A minibinder for Kribbella immunity protein 7

We start with a 63-residue minibinder that lays two helices against its target, immunity protein 7 of a polymorphic toxin system from Kribbella.

The target sequence: MARTRLVAVFEYHGWATLRDSQDDWTTGEAADNLSKTAYDAVASAIADVRNDLQLADLRVVNGSAQLWLAGLRNHRQDDVIEVFQRIAQAAPWSYGMLHVYDDEVQGENQNRWVVWVMKRGLALPEADPYLSPHIGVVEDDLEEA

The starting binder: SEKRIRELRSLIQMYGETAAELREKVARAEDAGDTDSAAMYKGELAEVNDIISELERELEALL

A model of the two together, with the target as the first chain:
């Protein structure tokens, strides 16, 4: 954590492997691809949050449809979480994670990362056991006042 | 078509499993006194049940 914050922080990093449940219905071909209907729905959803300040990338790599999301903003942007949830419903066999830090949140999750876990057609929040207010692997300790 | 029927049955089964997991999460949250989590999971469960109902209606229309 920085010693002094001059602006609010809303930070997210996420990925998902996007899957259509019907990839087992053909002789191997569809197993690695997202259906066109689901692909178009995901592409539409990420267009709602894509801009010059955010990464929202959907592509087919290594025979698999992959989604990457990342942003660092100076204010809360709940629509990225809503988009991640929409994607889970549009491609219900998908799995992935969206790690979110929001320094404007109060209560139990104040100063904590929350991970939104995508599986079985939903994305639900859990406390992030690895990312804490201080990420000791990469951040220096806070200086005493 | 036969493909759509198969897809609908697969989705209904998957969402049924999701609903079962959500019921478990509600029970655990209530046991822990975590009323906020319990309310959130109940909301998601209601949404999943609505999805299942819509899928079942579509499936019935194709049979």
């Amino acid at each position: 954590m920085a010693r002094t914050r001059l602006v609010a922080v809303f930070e997210y990093h996420g990925w998902a492997t996007l899957r259509d449940s019907q990839d087992d219905w053909t002789t191997g071909e569809a197993a690695d691809n997202l259906s066109k209907t689901a692909y178009d729905a995901v592409a539409s959803a990420i267009a709602d949050v894509r801009n010059d300040l955010q990464l929202a990338d959907l592509r087919v790599v290594n025979g698999s449809a992959q989604l990457w999301l990342a942003g660092l903003r100076n204010h809360r942007q709940d629509d990225v979480i809503e988009v991640f949830q929409r994607i889970a419903q549009a491609a219900p066999w998908s799995y992935g994670m969206l790690h979110v830090y929001d320094d404007e949140v109060q209560g139990e999750n104040q100063n904590r990362w929350v991970v939104w876990v995508m599986k079985r057609g939903l994305a639900l929040p859990e406390a992030d056991p690895y990312l804490s207010p201080h990420i000791g692997v990469v951040e220096d300790d806070l200086e005493e006042a | 078509s036969e493909k759509r029927i198969r897809e609908l049955r697969s989705l209904i089964q998957m969402y049924g499993e999701t609903a079962a997991e959500l019921r478990e999460k509600v029970a655990r949250a209530e046991d822990a006194g975590d009323t906020d989590s319990a309310a959130m999971y109940k909301g998601e469960l209601a949404e999943v049940n609505d999805i299942i109902s819509e899928l079942e209606r579509e499936l019935e229309a194709l049979l």

Every structure and binding outcome here is computed rather than measured.

In the binder's first helix, Ser10, Leu11 and Met14 gather around a target loop bearing Pro92 and Trp93. Binder Met14, Tyr15, Thr18 and Glu21 meet the target stretch from Arg120 to Leu122. From the second helix, Met40, Glu44 and Val48 rest along a target strand, on Pro125, Leu124 and Leu122 respectively. Each design is made from, and compared with, the best so far, which we call the reference.

We begin with Glu7His + Leu11Gln + Tyr41Trp, and the predicted effect is negative. The binder cannot be placed reliably, leaving no new contacts to inspect. Its Leu11 touches target Pro92 in the reference, while the other two positions contribute little contact, so losing that hydrophobic pairing is a plausible cause.

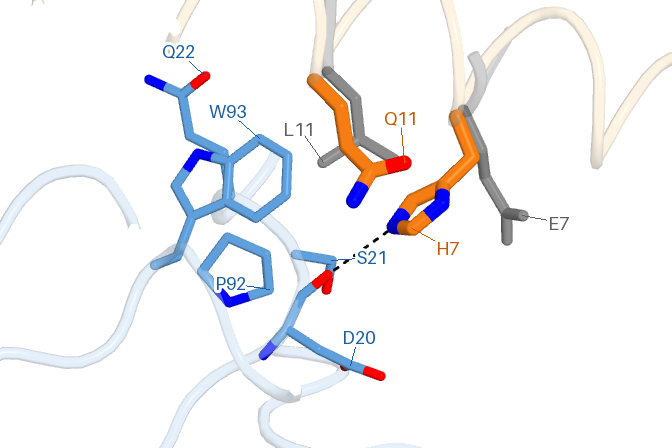
Leu11Gln + Glu7His near target Gln22, Pro92 and Trp93, with old side chains gray, new ones orange and target residues blue. Throughout, dashed lines are the polar contacts of just the one model drawn; the text follows the consensus of the predictions, so the two can differ.

Lys25Arg is expected to enhance affinity greatly. The lysine, in the first helix, only grazes target Glu126. Arginine forms a salt bridge with it, lies against target Leu124 and hydrogen-bonds to the backbone of target Pro125. Its broad, charged tip has several hydrogen-bond donors, which probably lets it serve both polar partners. Although some contacts lapse, including the bridge from binder Glu21 to target Arg120, this becomes the reference.

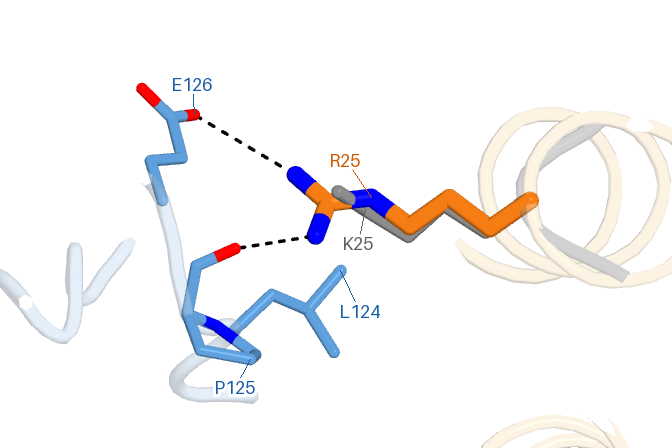
Lys25Arg beside target Leu124, Pro125 and Glu126, with the old binder laid onto the new pose.

Next, Met14Val + Glu21Phe is expected to hurt badly, and no dependable pose emerges. Binder Met14 spans target Pro92, Trp93 and Arg120 in the reference, whereas binder Glu21 now makes little contact. A short, branched valine may lack the reach, though phenylalanine could share the blame.

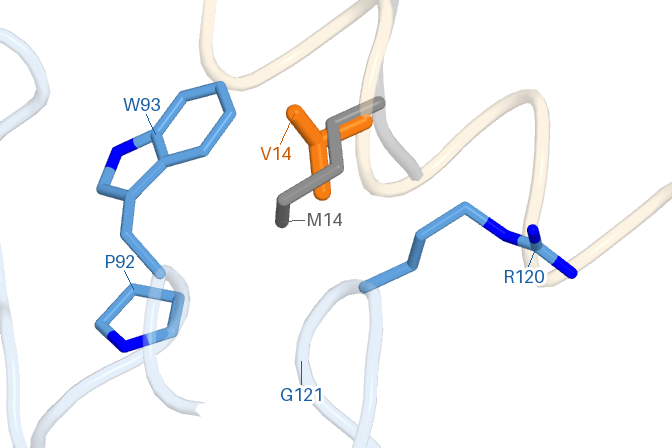
Met14Val near target Pro92, Trp93 and Arg120, with the variant laid onto the earlier pose.

For Ser10Ala + Leu22Val + Asp34Glu, the predicted effect is positive. Binder Ala10 gives up serine's hydrogen bond to target Gln22 but stays against target Trp93. Binder Val22 keeps leucine's contact with target Leu124, and the binder's loop residue 34 remains an acid near target Glu108. Elsewhere, binder Glu47 gains a hydrogen bond to target Gln89. Alanine may steady the helix, but the contacts offer no clear explanation. All three replacements carry forward.

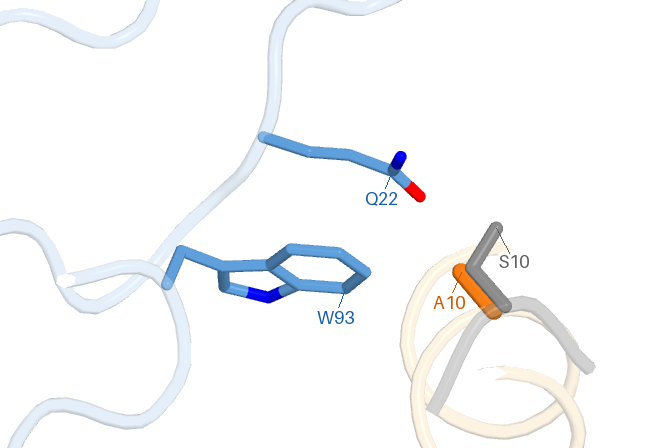
Ser10Ala beside target Gln22 and Trp93.

Arg25Gln is expected to reduce affinity sharply. Shorter and uncharged, glutamine keeps none of arginine's hold on target Leu124, Pro125 and Glu126, and binder Val22, Tyr41 and Glu44 also lose contacts along that strand. This suggests that arginine anchors its neighbors too.

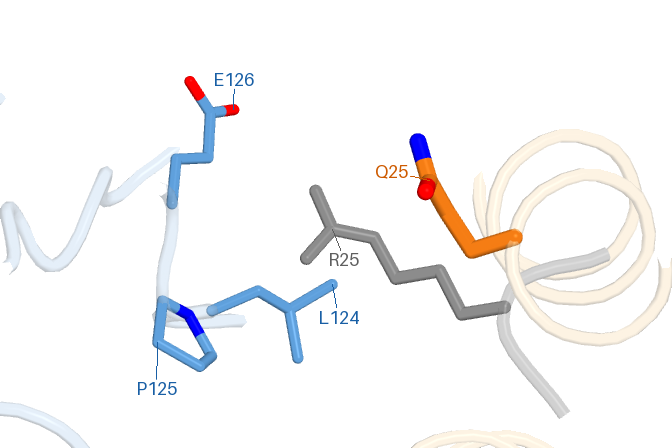
Arg25Gln beside target Leu124, Pro125 and Glu126.

Leu11Ala + Glu44Asp has a strongly negative predicted effect. In the reference, binder Leu11 nestles against target Pro92 and Trp93, and binder Glu44 leans on target Leu122. Both replacements are shorter and may leave gaps, but the new pose is too uncertain to tell.

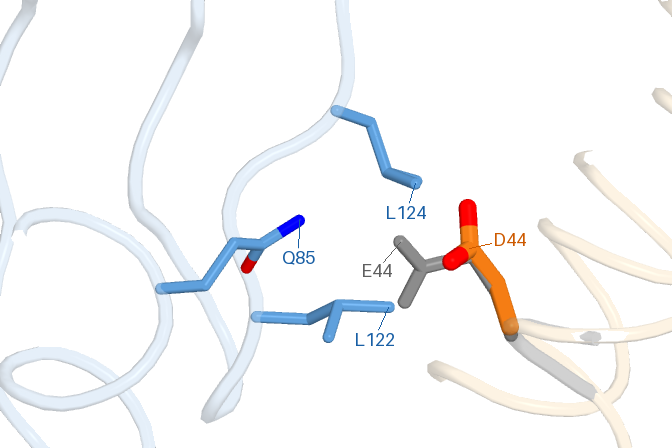
Glu44Asp near target Gln85, Leu122 and Leu124, with the variant laid onto the earlier pose.

Now take Met14Val + Thr18Tyr, which is expected to hurt severely. Again the binder finds no settled position. In the reference, its Thr18 hydrogen-bonds to the backbone of target Arg120 while touching target Leu122. Tyrosine is probably too bulky for such close quarters, though we cannot separate this from losing methionine.

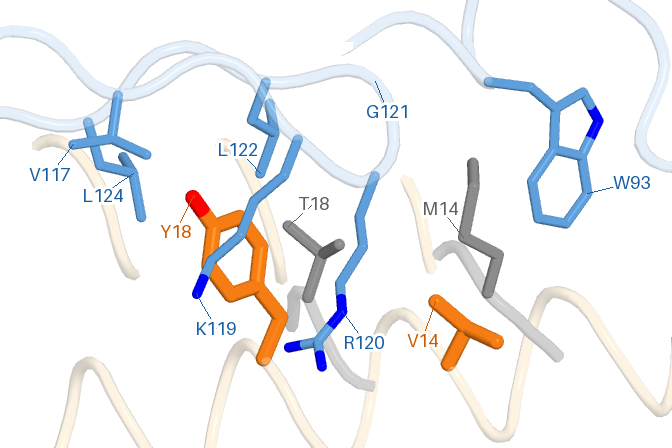
Thr18Tyr + Met14Val near target Trp93, Arg120, Gly121 and Leu122.

With Thr18Asn alone, affinity is expected to fall steeply. Yet asparagine keeps both of threonine's contacts and adds another hydrogen bond to target Arg120, so the contacts do not explain the result. Perhaps threonine's methyl group suits target Leu122 better than a polar amide does.

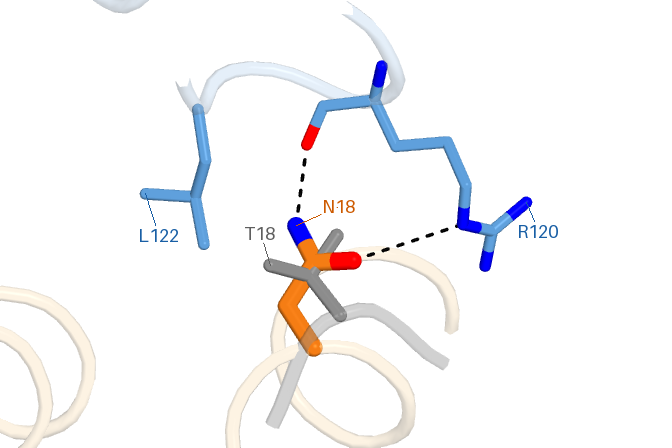
Thr18Asn beside target Arg120 and Leu122.

The predicted effect of Leu11Gly + Thr18Glu + Glu47Ile is strongly negative, with no trustworthy pose. Glycine removes the side chain covering target Pro92 and Trp93, glutamate brings charge to threonine's place beside the target backbone, and isoleucine's side chain cannot hydrogen-bond to target Gln89. Any of these could contribute.

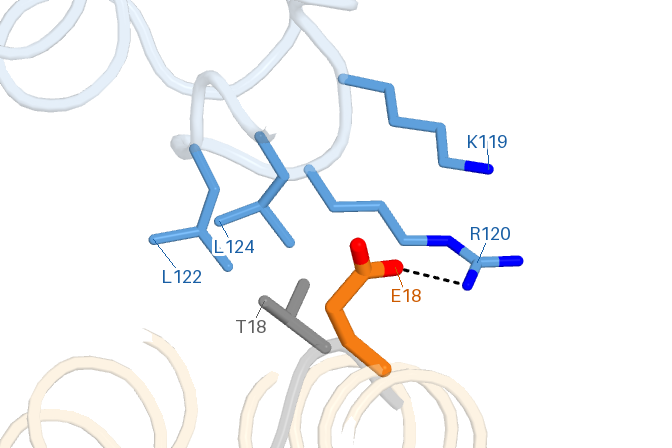
Thr18Glu near target Lys119, Arg120, Leu122 and Leu124.

Glu17Leu + Glu44Asn is expected to help. Where binder Glu17 only brushes target Arg120, leucine settles against it, perhaps using the nonpolar stem of the arginine. Binder Asn44 stays on target Leu122, and binder Met40 picks up target Trp116. We cannot credit either replacement alone, and both enter the reference.

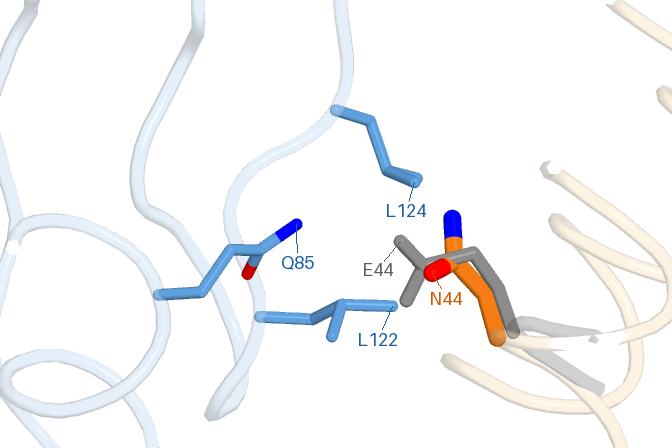
Glu44Asn near target Gln85, Leu122 and Leu124.

Ala10Tyr + Leu11Phe is expected to reduce affinity greatly. Tyrosine still meets target Trp93, but phenylalanine loses leucine's grip on that loop. The binder shifts, and its Met14 and Tyr15 both leave target Pro92. The two rings seem too much for this space, and new salt bridges from binder Glu21 do not compensate.

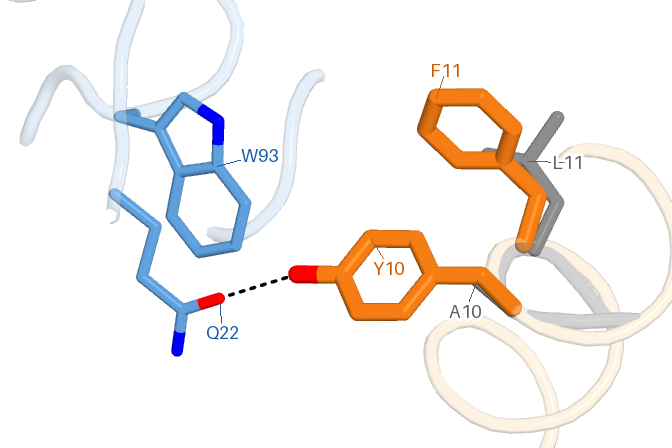
Ala10Tyr + Leu11Phe near target Gln22 and Trp93, with the old binder laid onto the new pose.

For Met14Arg + Glu34Lys, the predicted effect is strongly negative. The contacts look attractive: arginine stays against target Trp93 and Arg120 and hydrogen-bonds to the backbone of target Pro92, while lysine removes the like-charge pairing with target Glu108. The likely cost is trading methionine's hydrophobic fit for a positive charge beside the target's own arginine.

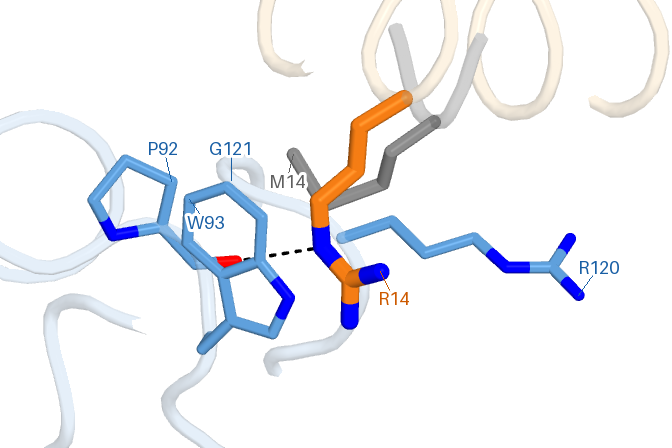
Met14Arg among target Pro92, Trp93, Arg120 and Gly121.

Leu17Glu + Asn44Met is expected to enhance affinity, and becomes the reference. Binder position 17 returns to glutamate and to marginal contact with target Arg120. Methionine, long and nonpolar, reaches target Trp116 as well as Leu122. Farther away, binder Lys3 and Arg6 gain salt bridges to target Asp32 and Asp24 respectively. Since only position 44 distinguishes this design from the reference before Glu17Leu + Glu44Asn, the predictions favor methionine over glutamate there.

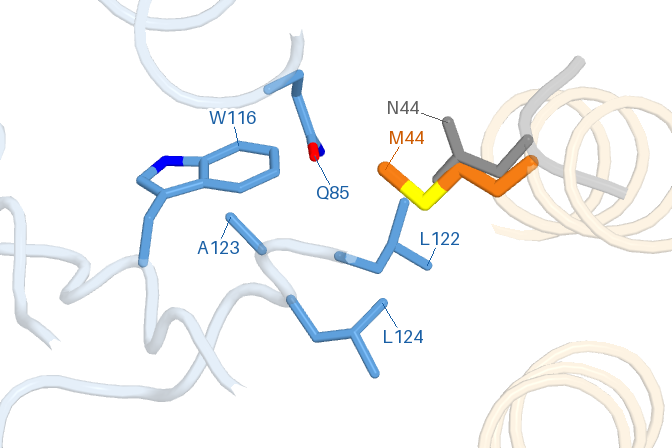
Asn44Met near target Trp116, Leu122 and Leu124.

Met14Arg + Arg25Tyr is expected to hurt a great deal. Binder Arg14 again puts positive charge against target Arg120. Tyrosine touches target Leu124 and hydrogen-bonds to target Glu126, but the salt bridge and the backbone bond to target Pro125 disappear, as do the bridges from binder Lys3 and Arg6. Both replacements may be costly.

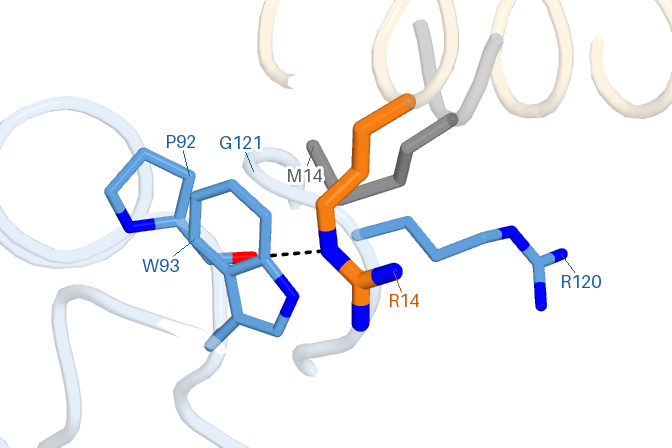
Met14Arg beside target Pro92, Trp93 and Arg120.

Arg25Leu + Ile51Leu has a negative predicted effect. Binder Leu25 preserves the contact with target Leu124 but none of arginine's polar bonds, and binder Leu51 loses isoleucine's contact with target Gln89. Retaining a hydrophobic contact may explain why the setback is milder than with glutamine at position 25, although the references differ.

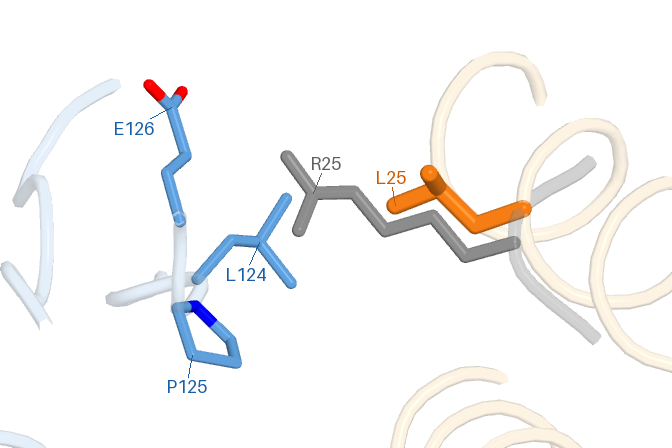
Arg25Leu beside target Leu124, Pro125 and Glu126.

Met14Trp + Glu21Phe is expected to reduce affinity sharply. Tryptophan meets target Trp93 and Arg120 but misses Pro92. Phenylalanine lands on target Leu124, while binder Arg25 loses that contact and binder Ala10 leaves target Trp93. The large rings may be displacing useful neighbors.

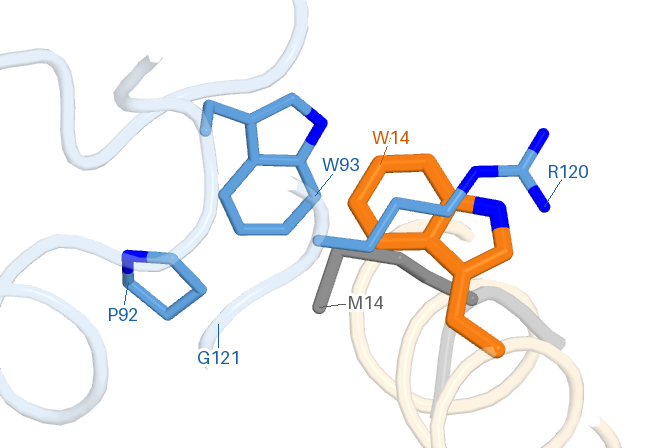
Met14Trp among target Pro92, Trp93, Arg120 and Gly121.

The best design overall is therefore the one made by Leu17Glu + Asn44Met. It differs from the start by Ser10Ala + Leu22Val + Lys25Arg + Asp34Glu + Glu44Met, has a confidently modelled interface, and is expected to bind far better.

Its sequence: SEKRIRELRALIQMYGETAAEVRERVARAEDAGETDSAAMYKGMLAEVNDIISELERELEALL

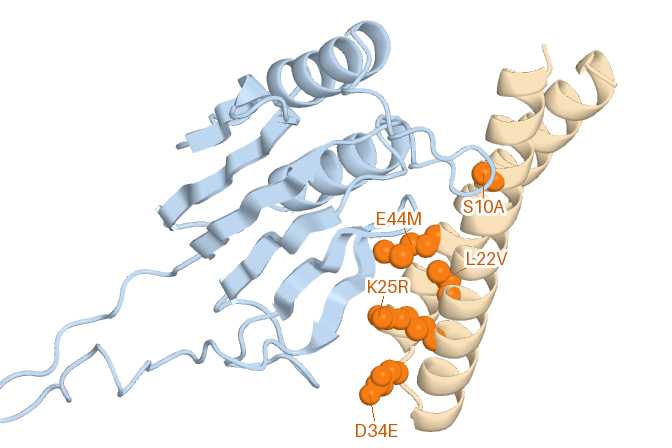
The whole final complex, with the target pale blue, the binder pale orange and side chains that differ from the start as orange spheres.

So what does this target want? The predictions favor arginine at binder position 25, engaging target Leu124, Pro125 and Glu126 together, and compact threonine at binder position 18, bonded to the backbone of target Arg120. Around target Pro92 and Trp93 they favor the binder's nonpolar Ala10, Leu11 and Met14, though that evidence comes from combined replacements. On the second helix, they favor methionine at position 44, reaching across target Trp116 and Leu122.

They disfavor designs that shrink binder position 11 or make it polar, put valine or a positive charge at 14, crowd aromatic rings into 10, 11, 14 or 18, or give up the arginine at 25. In these predictions, extra hydrogen bonds and salt bridges do not make up for disturbing those positions.